The target was acyl carrier protein from Bacillota: MSKVSETVFKCHTKLMKERGIERESCAELEVRRANGIDSLGIVNLILDIEEELNIDMDEYLPSIRKCKTIGEIVNIIENACA

The starting antibody Fv, numbered sequentially along each chain, was: VH: QVQLQQSGAELVKPGASVKLSCKASGYDSDGIEFYWVKQRPGQGLEWIGEITINSGQSNFNEKFKSKATLTVDKSSSTAYMQLSSLTSEDSAVYYCTRFDDDQYWGQGTLVTVSA VL: DIQMTQSPASLSVSVGETVTITCRASENIKFAVAWYQQKQGKSPQLLVYATELLDDGVPSRFSGSGSGTQYSLKINSLQSEDFGSYYCQHYRLRQSTFGGGTKLEIK

The two are predicted to dock like this:
Amino acid sequence: MSKVSETVFKCHTKLMKERGIERESCAELEVRRANGIDSLGIVNLILDIEEELNIDMDEYLPSIRKCKTIGEIVNIIENACA
Amino acid sequence: QVQLQQSGAELVKPGASVKLSCKASGYDSDGIEFYWVKQRPGQGLEWIGEITINSGQSNFNEKFKSKATLTVDKSSSTAYMQLSSLTSEDSAVYYCTRFDDDQYWGQGTLVTVSA
Amino acid sequence: DIQMTQSPASLSVSVGETVTITCRASENIKFAVAWYQQKQGKSPQLLVYATELLDDGVPSRFSGSGSGTQYSLKINSLQSEDFGSYYCQHYRLRQSTFGGGTKLEIK
């Protein structure tokens, strides 16, 4: 498991817990309100990830908005860090 | 799709308290948070705070921490805001909103504080 | 609290003109900016989030931009239905503040 995937899953799990959702994040989880992610939540998730990884993902926001699963977000960020 | 139905207008005296409600209905995946916003007549928007439906935890703008109390009844999908120690500065329309892909706002509740 | 200073407070313009509204934050808000439209007597509606991402159904004549502490909403080729009030909002770190608003009026 990459540092990117560990960080994304950690940030998403924390976001879900803050919203009362008791579930561990994984790549198969969908980007949906039921998994703690709405229009504003996606930005807060990305900002948490940026801080943990100390990266700037501004140019990738449009691509991340189109993602349907957490795994798709991980892939975009891994490619950005490569 | 979500509809947010807010309680009716309130006319109250200074020093009193009022409890406003915001009921979500329709086909809805559970909203994560209810947000409350204040708007005085002819003025802009002020964020009051938010409450997480599943946990009942609240987060507030510091300006409103001692003024507002947020609660939720998960079984009825209803959020409540109690405003205490009312003054004329509390006269406003109060909106509730829930964020999802399409963002939903209630119709607003007018509170008038008059001696 | 992070303050949001929005300008101008009001603007009189004609249909077809281009309008730019700006917001300055007291601290870096790292693209956590939304823009709202509010028509007379109605609830606000989201136009833009994450600085530049249009909400579904919002016409492409609206665009957002900015970084750090300074952000803008641009309306190209203004239409008659665009008159109303506009507000910026930051939502960084699960806190939020609205700008003071811009009233967009027909000239």

All structures and outcomes here were computed from predicted interfaces rather than measured.

The first step combined light-chain D56N and R94K. D56 had grazed target R65, while R94 had formed salt bridges with target E18 and D48, close to the like charge of target R19. With these replacements, the predicted interaction was essentially undisturbed, so the starting design remained the parent, the running best on which each step was built. N56 had no stable contact, and K94 only brushed target E18 and N44. Relief of repulsion may have offset the lost bridges.

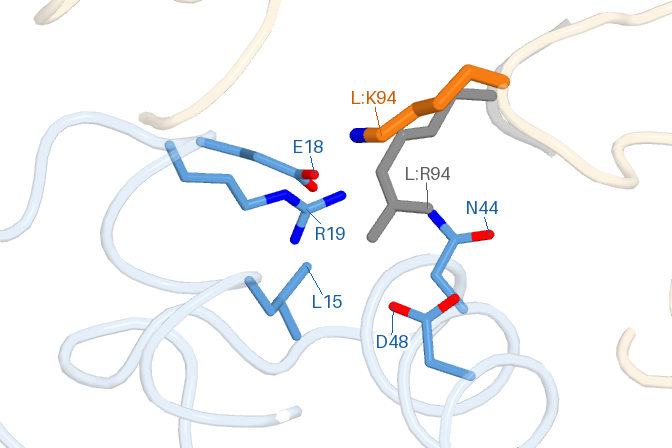
Light-chain R94K near target E18, R19 and D48, with the old side chain gray, the new one orange and target residues blue. Only one of the repeated predictions is pictured each time, with dashes for its possible hydrogen bonds; some don't hold up in repeat predictions, and the text doesn't count them.

Light-chain L53I changed a leucine that had rested on target P62 and R65. This sequence was predicted to bind about as tightly as the parent and was set aside. Isoleucine kept only the R65 contact, suggesting that touching P62 mattered little.

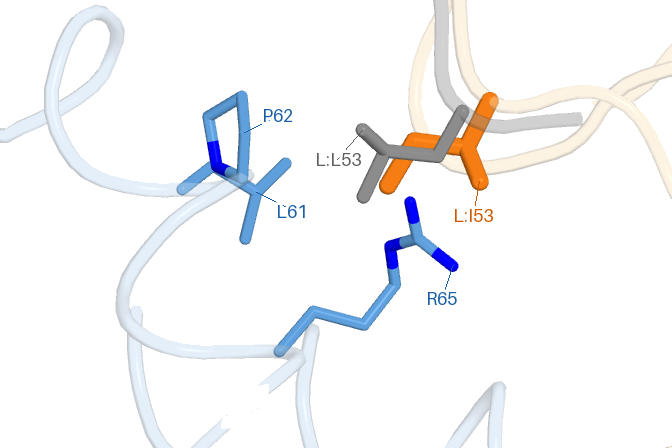
Light-chain L53I beside target L61, P62 and R65.

Next came heavy-chain I32L and F99Y with light-chain K30R. I32 had touched target R19, R33, G36 and D38, F99 had covered target D38 and L40, and K30 had paired with target E50. The prediction was strongly affinity-enhancing, and this became the parent. L32 lay against target R19, I21 and R33, and Y99 against target L40. R30 leaned on target L47 and bridged to E50, D56 and D58, an acidic cluster suited to arginine's broad charged group. Light-chain R92 also took over the bridge to target D48 from light-chain R94. No replacement could be credited alone.

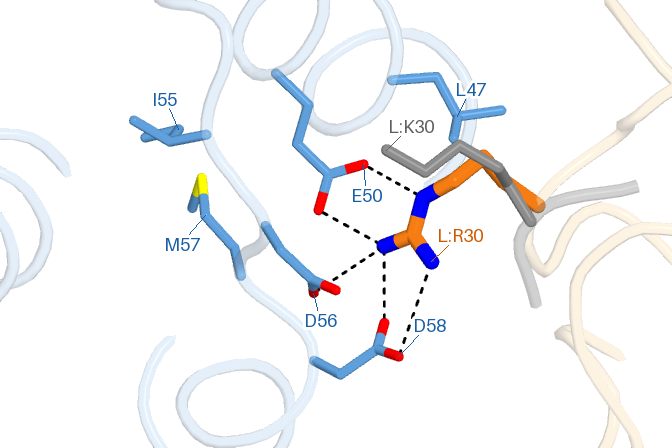
Light-chain K30R with target L47, E50, D56 and D58.

Heavy-chain D101Y was tried with light-chain A32K and Y49E. D101 had lacked a stable contact, A32 had skimmed target V43 and L47, and Y49 had touched target S39 and hydrogen-bonded to target R65. Due to these replacements, the modelled interaction was severely undermined. No reliable pose emerged, though a lysine beside hydrophobic residues was one plausible liability.

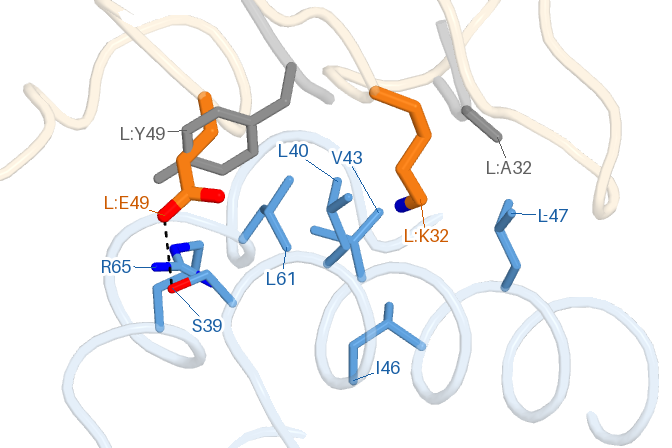
Light-chain Y49E and A32K near target S39, V43, L47 and R65.

Heavy-chain D28E and E33D altered acids that had bridged to target R33 and R19, respectively. The resulting sequence was predicted to bind far more loosely. The pose shifted: E28 lost its partner, D33 bridged to both arginines, and heavy-chain L32 left target R19 and I21. Since charge was conserved, side-chain reach probably mattered.

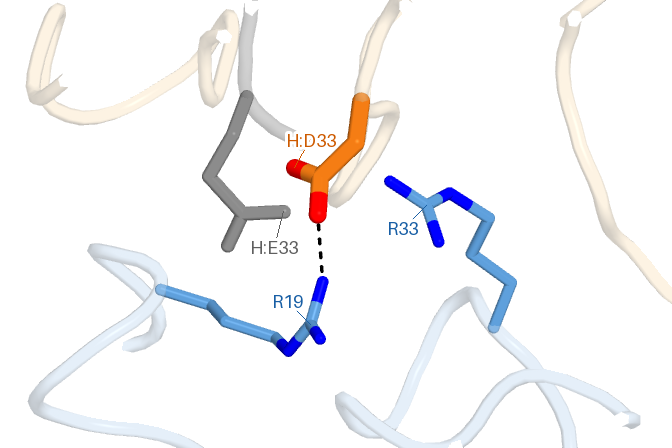
Heavy-chain E33D with target R19 and R33.

Heavy-chain T52V came with light-chain R30K and R94S. T52 had touched target R19, R30 had engaged the acidic cluster, and R94 had hydrogen-bonded to the backbone of target E18. The combination was computed to be roughly affinity-neutral, and the parent stayed. V52 still met target R19, K30 kept target L47 and E50, and S94 had no lasting contact. Arginine's extra bridges therefore seemed dispensable, unless the other replacements compensated.

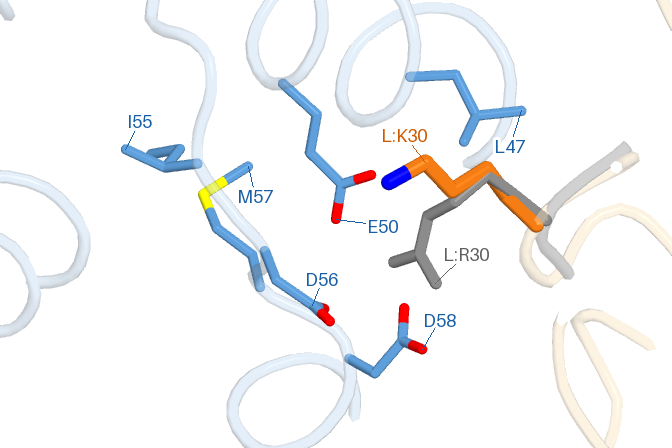
Light-chain R30K with target L47, E50, D56 and D58.

The following step made heavy-chain D28Y, D30W and Y99M. D28 had bridged to target R33, D30 had brushed it, and Y99 had rested on target L40. Owing to these changes, the predicted interaction was greatly weakened. There was no trustworthy pose to inspect, but trading acids for bulky aromatics near an arginine may have contributed.

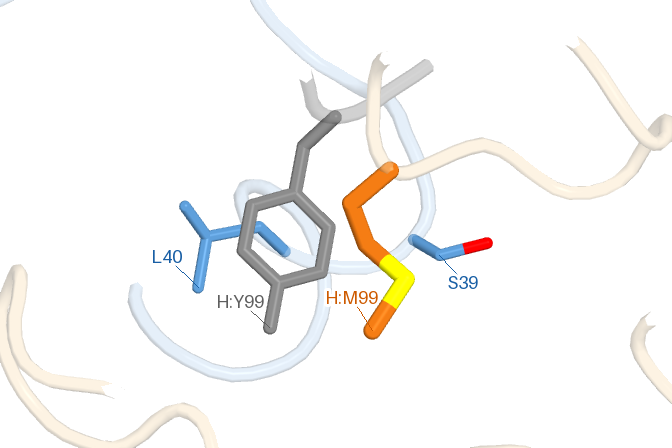
Heavy-chain Y99M near target S39 and L40.

Heavy-chain D28Q, on its own, replaced the aspartate paired with target R33. The sequence containing it was expected to bind much more loosely. Neutral glutamine only grazed that arginine, and across the interface light-chain R92 lost target L47 and D48. Together with the D28E combination, this suggested that a short acid here helped position this parent.

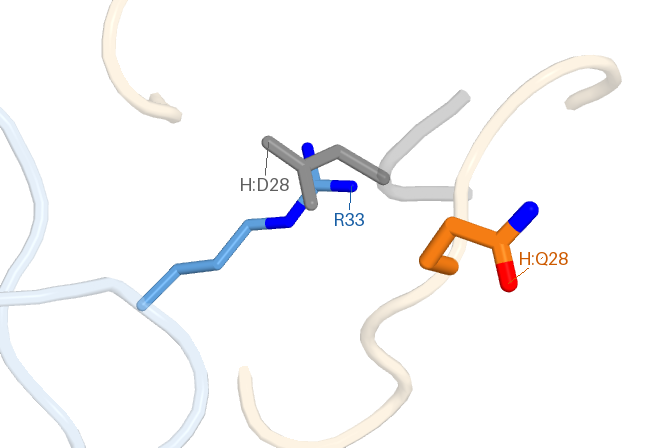
Heavy-chain D28Q near target R33, with the old binder laid onto the new pose.

Light-chain F31E replaced a ring nestled among target V43, I46, L47 and L61. The prediction was strongly affinity-reducing. No dependable pose was found, but the likely cost was stripping a hydrophobic patch of its cover and offering it a charge that preferred water.

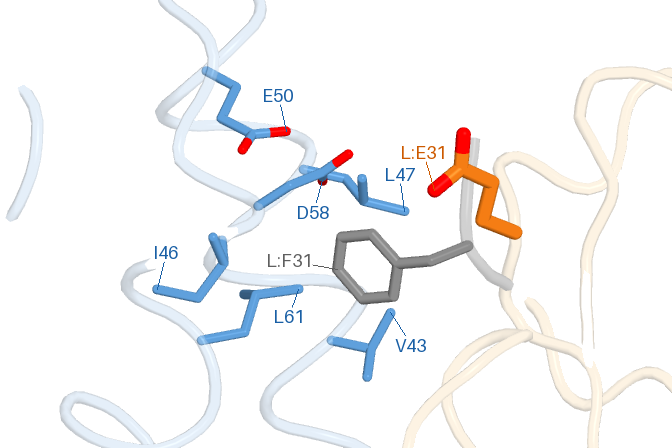
Light-chain F31E among target V43, I46, L47 and L61.

Heavy-chain G31N was paired with light-chain R92K. G31 had skimmed target R33, while R92 had hydrogen-bonded to target N44, leaned on L47 and bridged to D48. Due to this pair, the modelled interaction was badly undermined. N31 still skimmed target R33, but K92 merely brushed target N44 and L47, and neighbouring light-chain contacts to target E18 and R19 disappeared. Lysine apparently could not reproduce arginine's hydrogen-bond geometry, although losing glycine's flexibility may also have hurt.

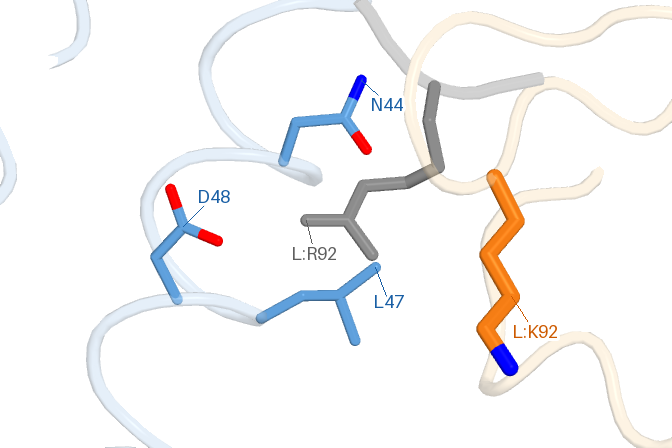
Light-chain R92K with target N44, L47 and D48.

Heavy-chain Y35R accompanied light-chain A50S and R94N. Y35 and A50 had lightly touched target L40 and V43, respectively, and R94 had bonded to the backbone of target E18. This sequence was predicted to bind far less tightly. R35 sat near target R19, S50 grazed target I42 and V43, and N94 had no stable partner. Light-chain F31 also lost target V43 and I46. Arginine repulsion and disturbed packing were both plausible causes.

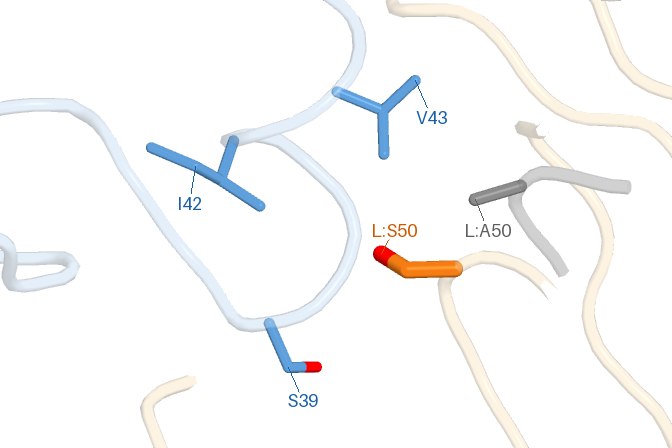
Light-chain A50S near target S39, I42 and V43.

Heavy-chain L32Y and Y35W and light-chain A32I all added bulk. L32 had contacted target R19, I21 and R33, Y35 had brushed target L40, and A32 had grazed target V43 and L47. The set was computed to be sharply affinity-reducing. Crowding was a reasonable guess, but no credible pose was available to check it.

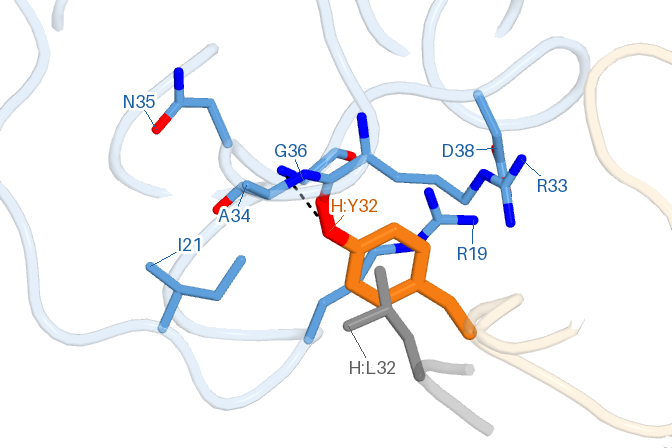
Heavy-chain L32Y near target R19, I21 and R33.

Heavy-chain S55N changed a serine with no persistent target contact. Due to this replacement, the predicted interaction was reinforced, and the variant became the parent. Asparagine just reached target G20, while light-chain Y49 lost target S39. These small changes did not clearly explain the gain.

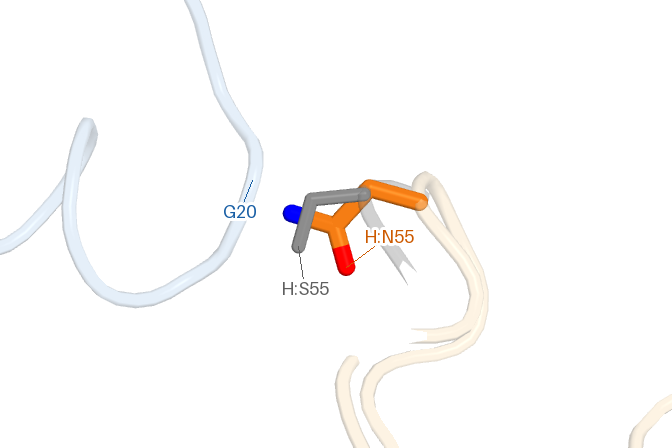
Heavy-chain S55N beside target G20.

Light-chain L93I altered a leucine that had lain against target E18 and R19, with a backbone hydrogen bond to target N44. The sequence containing it was predicted to bind more loosely. Isoleucine touched target R19, L40 and N44 but lacked that bond, perhaps because branching nearer the backbone moved the loop.

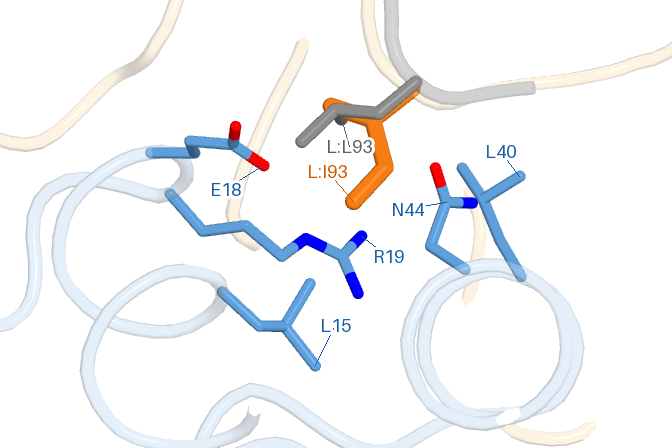
Light-chain L93I with target E18, R19, L40 and N44.

Heavy-chain S29G and L32V were combined with light-chain R92K. S29 had grazed target R33, L32 had touched target R19, I21 and G36, and R92 had engaged target N44, L47 and D48. The prediction was heavily affinity-reducing. In a shifted pose, G29 had no stable contact, V32 kept only target I21, and K92 just skimmed target L47. This again cast suspicion on lysine at light-chain 92, though it was never tested alone.

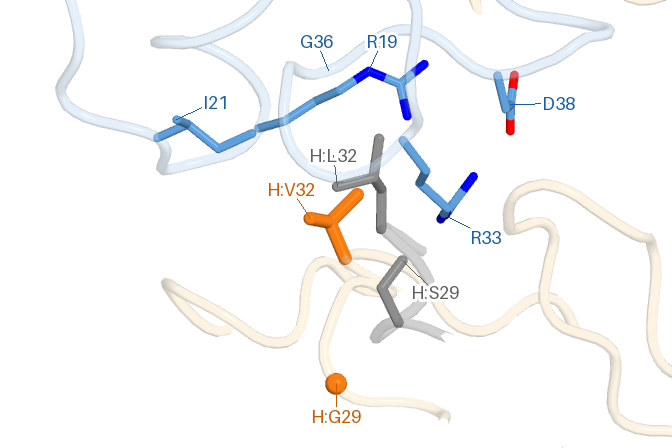
Heavy-chain L32V and S29G near target R19, I21 and R33.

Light-chain A50W enlarged an alanine that had lightly touched target V43 and L61. As a result, the modelled interaction was greatly weakened. Tryptophan reached target I42 and R65, but light-chain F31 lost target V43 and I46, and light-chain R92 lost its bond to target N44. The large ring probably made its contacts at the expense of more valuable ones.

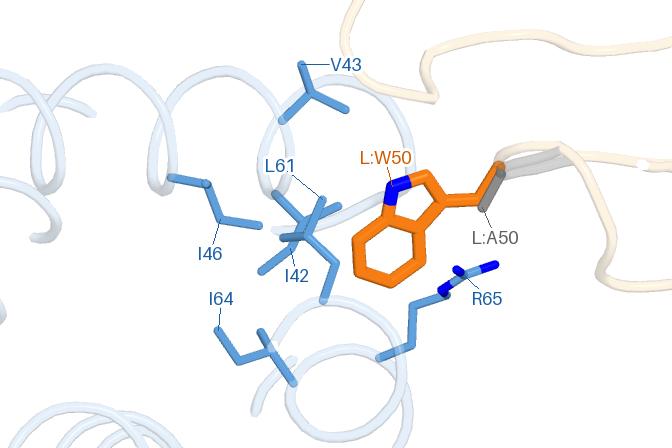
Light-chain A50W near target I42, V43 and R65, with the old binder laid onto the new pose.

Heavy-chain I53P came with light-chain Y91V. I53 had made no lasting contact, while Y91 had covered target L40 and V43. This sequence was predicted to bind more tightly and became the parent. P53 also lacked a stable contact and V91 only brushed the tyrosine's former partners. However, heavy-chain N54 moved its hydrogen bond from the backbone of target G20 to that of R19, and heavy-chain N55 settled against target G20. Proline may have shaped that loop favorably, but the two effects were not separated.

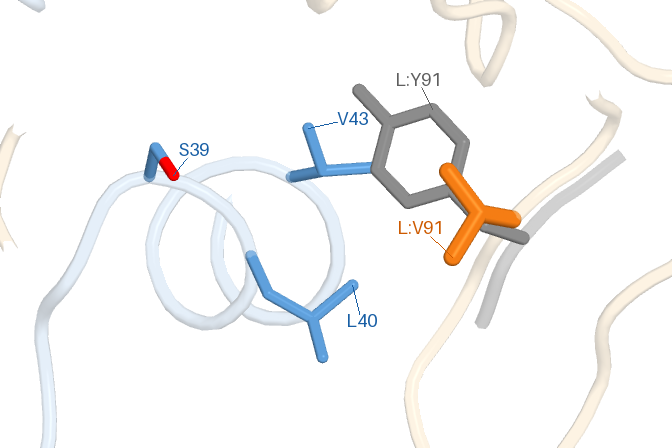
Light-chain Y91V near target S39, L40 and V43.

That design was the overall best, predicted to bind far better than the start. It carried heavy-chain I32L, I53P, S55N and F99Y plus light-chain K30R and Y91V: VH: QVQLQQSGAELVKPGASVKLSCKASGYDSDGLEFYWVKQRPGQGLEWIGEITPNNGQSNFNEKFKSKATLTVDKSSSTAYMQLSSLTSEDSAVYYCTRYDDDQYWGQGTLVTVSA VL: DIQMTQSPASLSVSVGETVTITCRASENIRFAVAWYQQKQGKSPQLLVYATELLDDGVPSRFSGSGSGTQYSLKINSLQSEDFGSYYCQHVRLRQSTFGGGTKLEIK

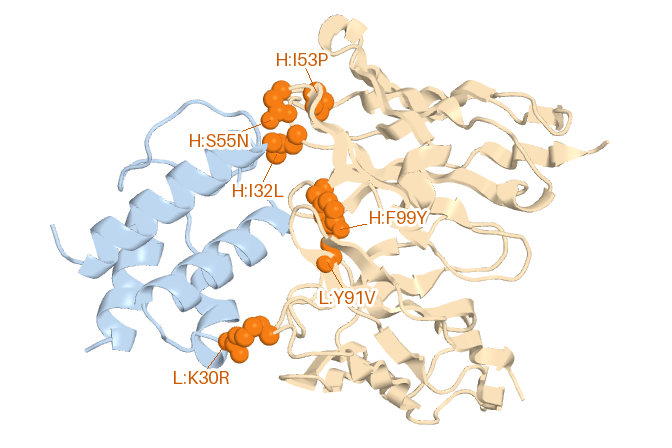
The final complex, with the target pale blue, the binder pale orange and side chains differing from the start as orange spheres.

On the heavy-chain side, the predictions favored acids of suitable length facing target R19 and R33. That meant E33 and D28, although D30 held the bridge to target R33 in the final pose. They also favored a medium-sized hydrophobic residue at heavy-chain 32, an aromatic at 99 over target L40, and asparagines at 54 and 55 along the target's R19–G20 loop.

On the light-chain side, they favored F31 on the hydrophobic patch of target V43, I46, L47 and L61, a positive residue at 30 beside target E50, and keeping R92, L93, Y49 and a small residue at 50. Light-chain 53 and 94 appeared more tolerant. The predictions argued against charge on the hydrophobic patch, extra bulk beside it, and assuming that similar side chains were interchangeable, though much of that evidence came from combined replacements.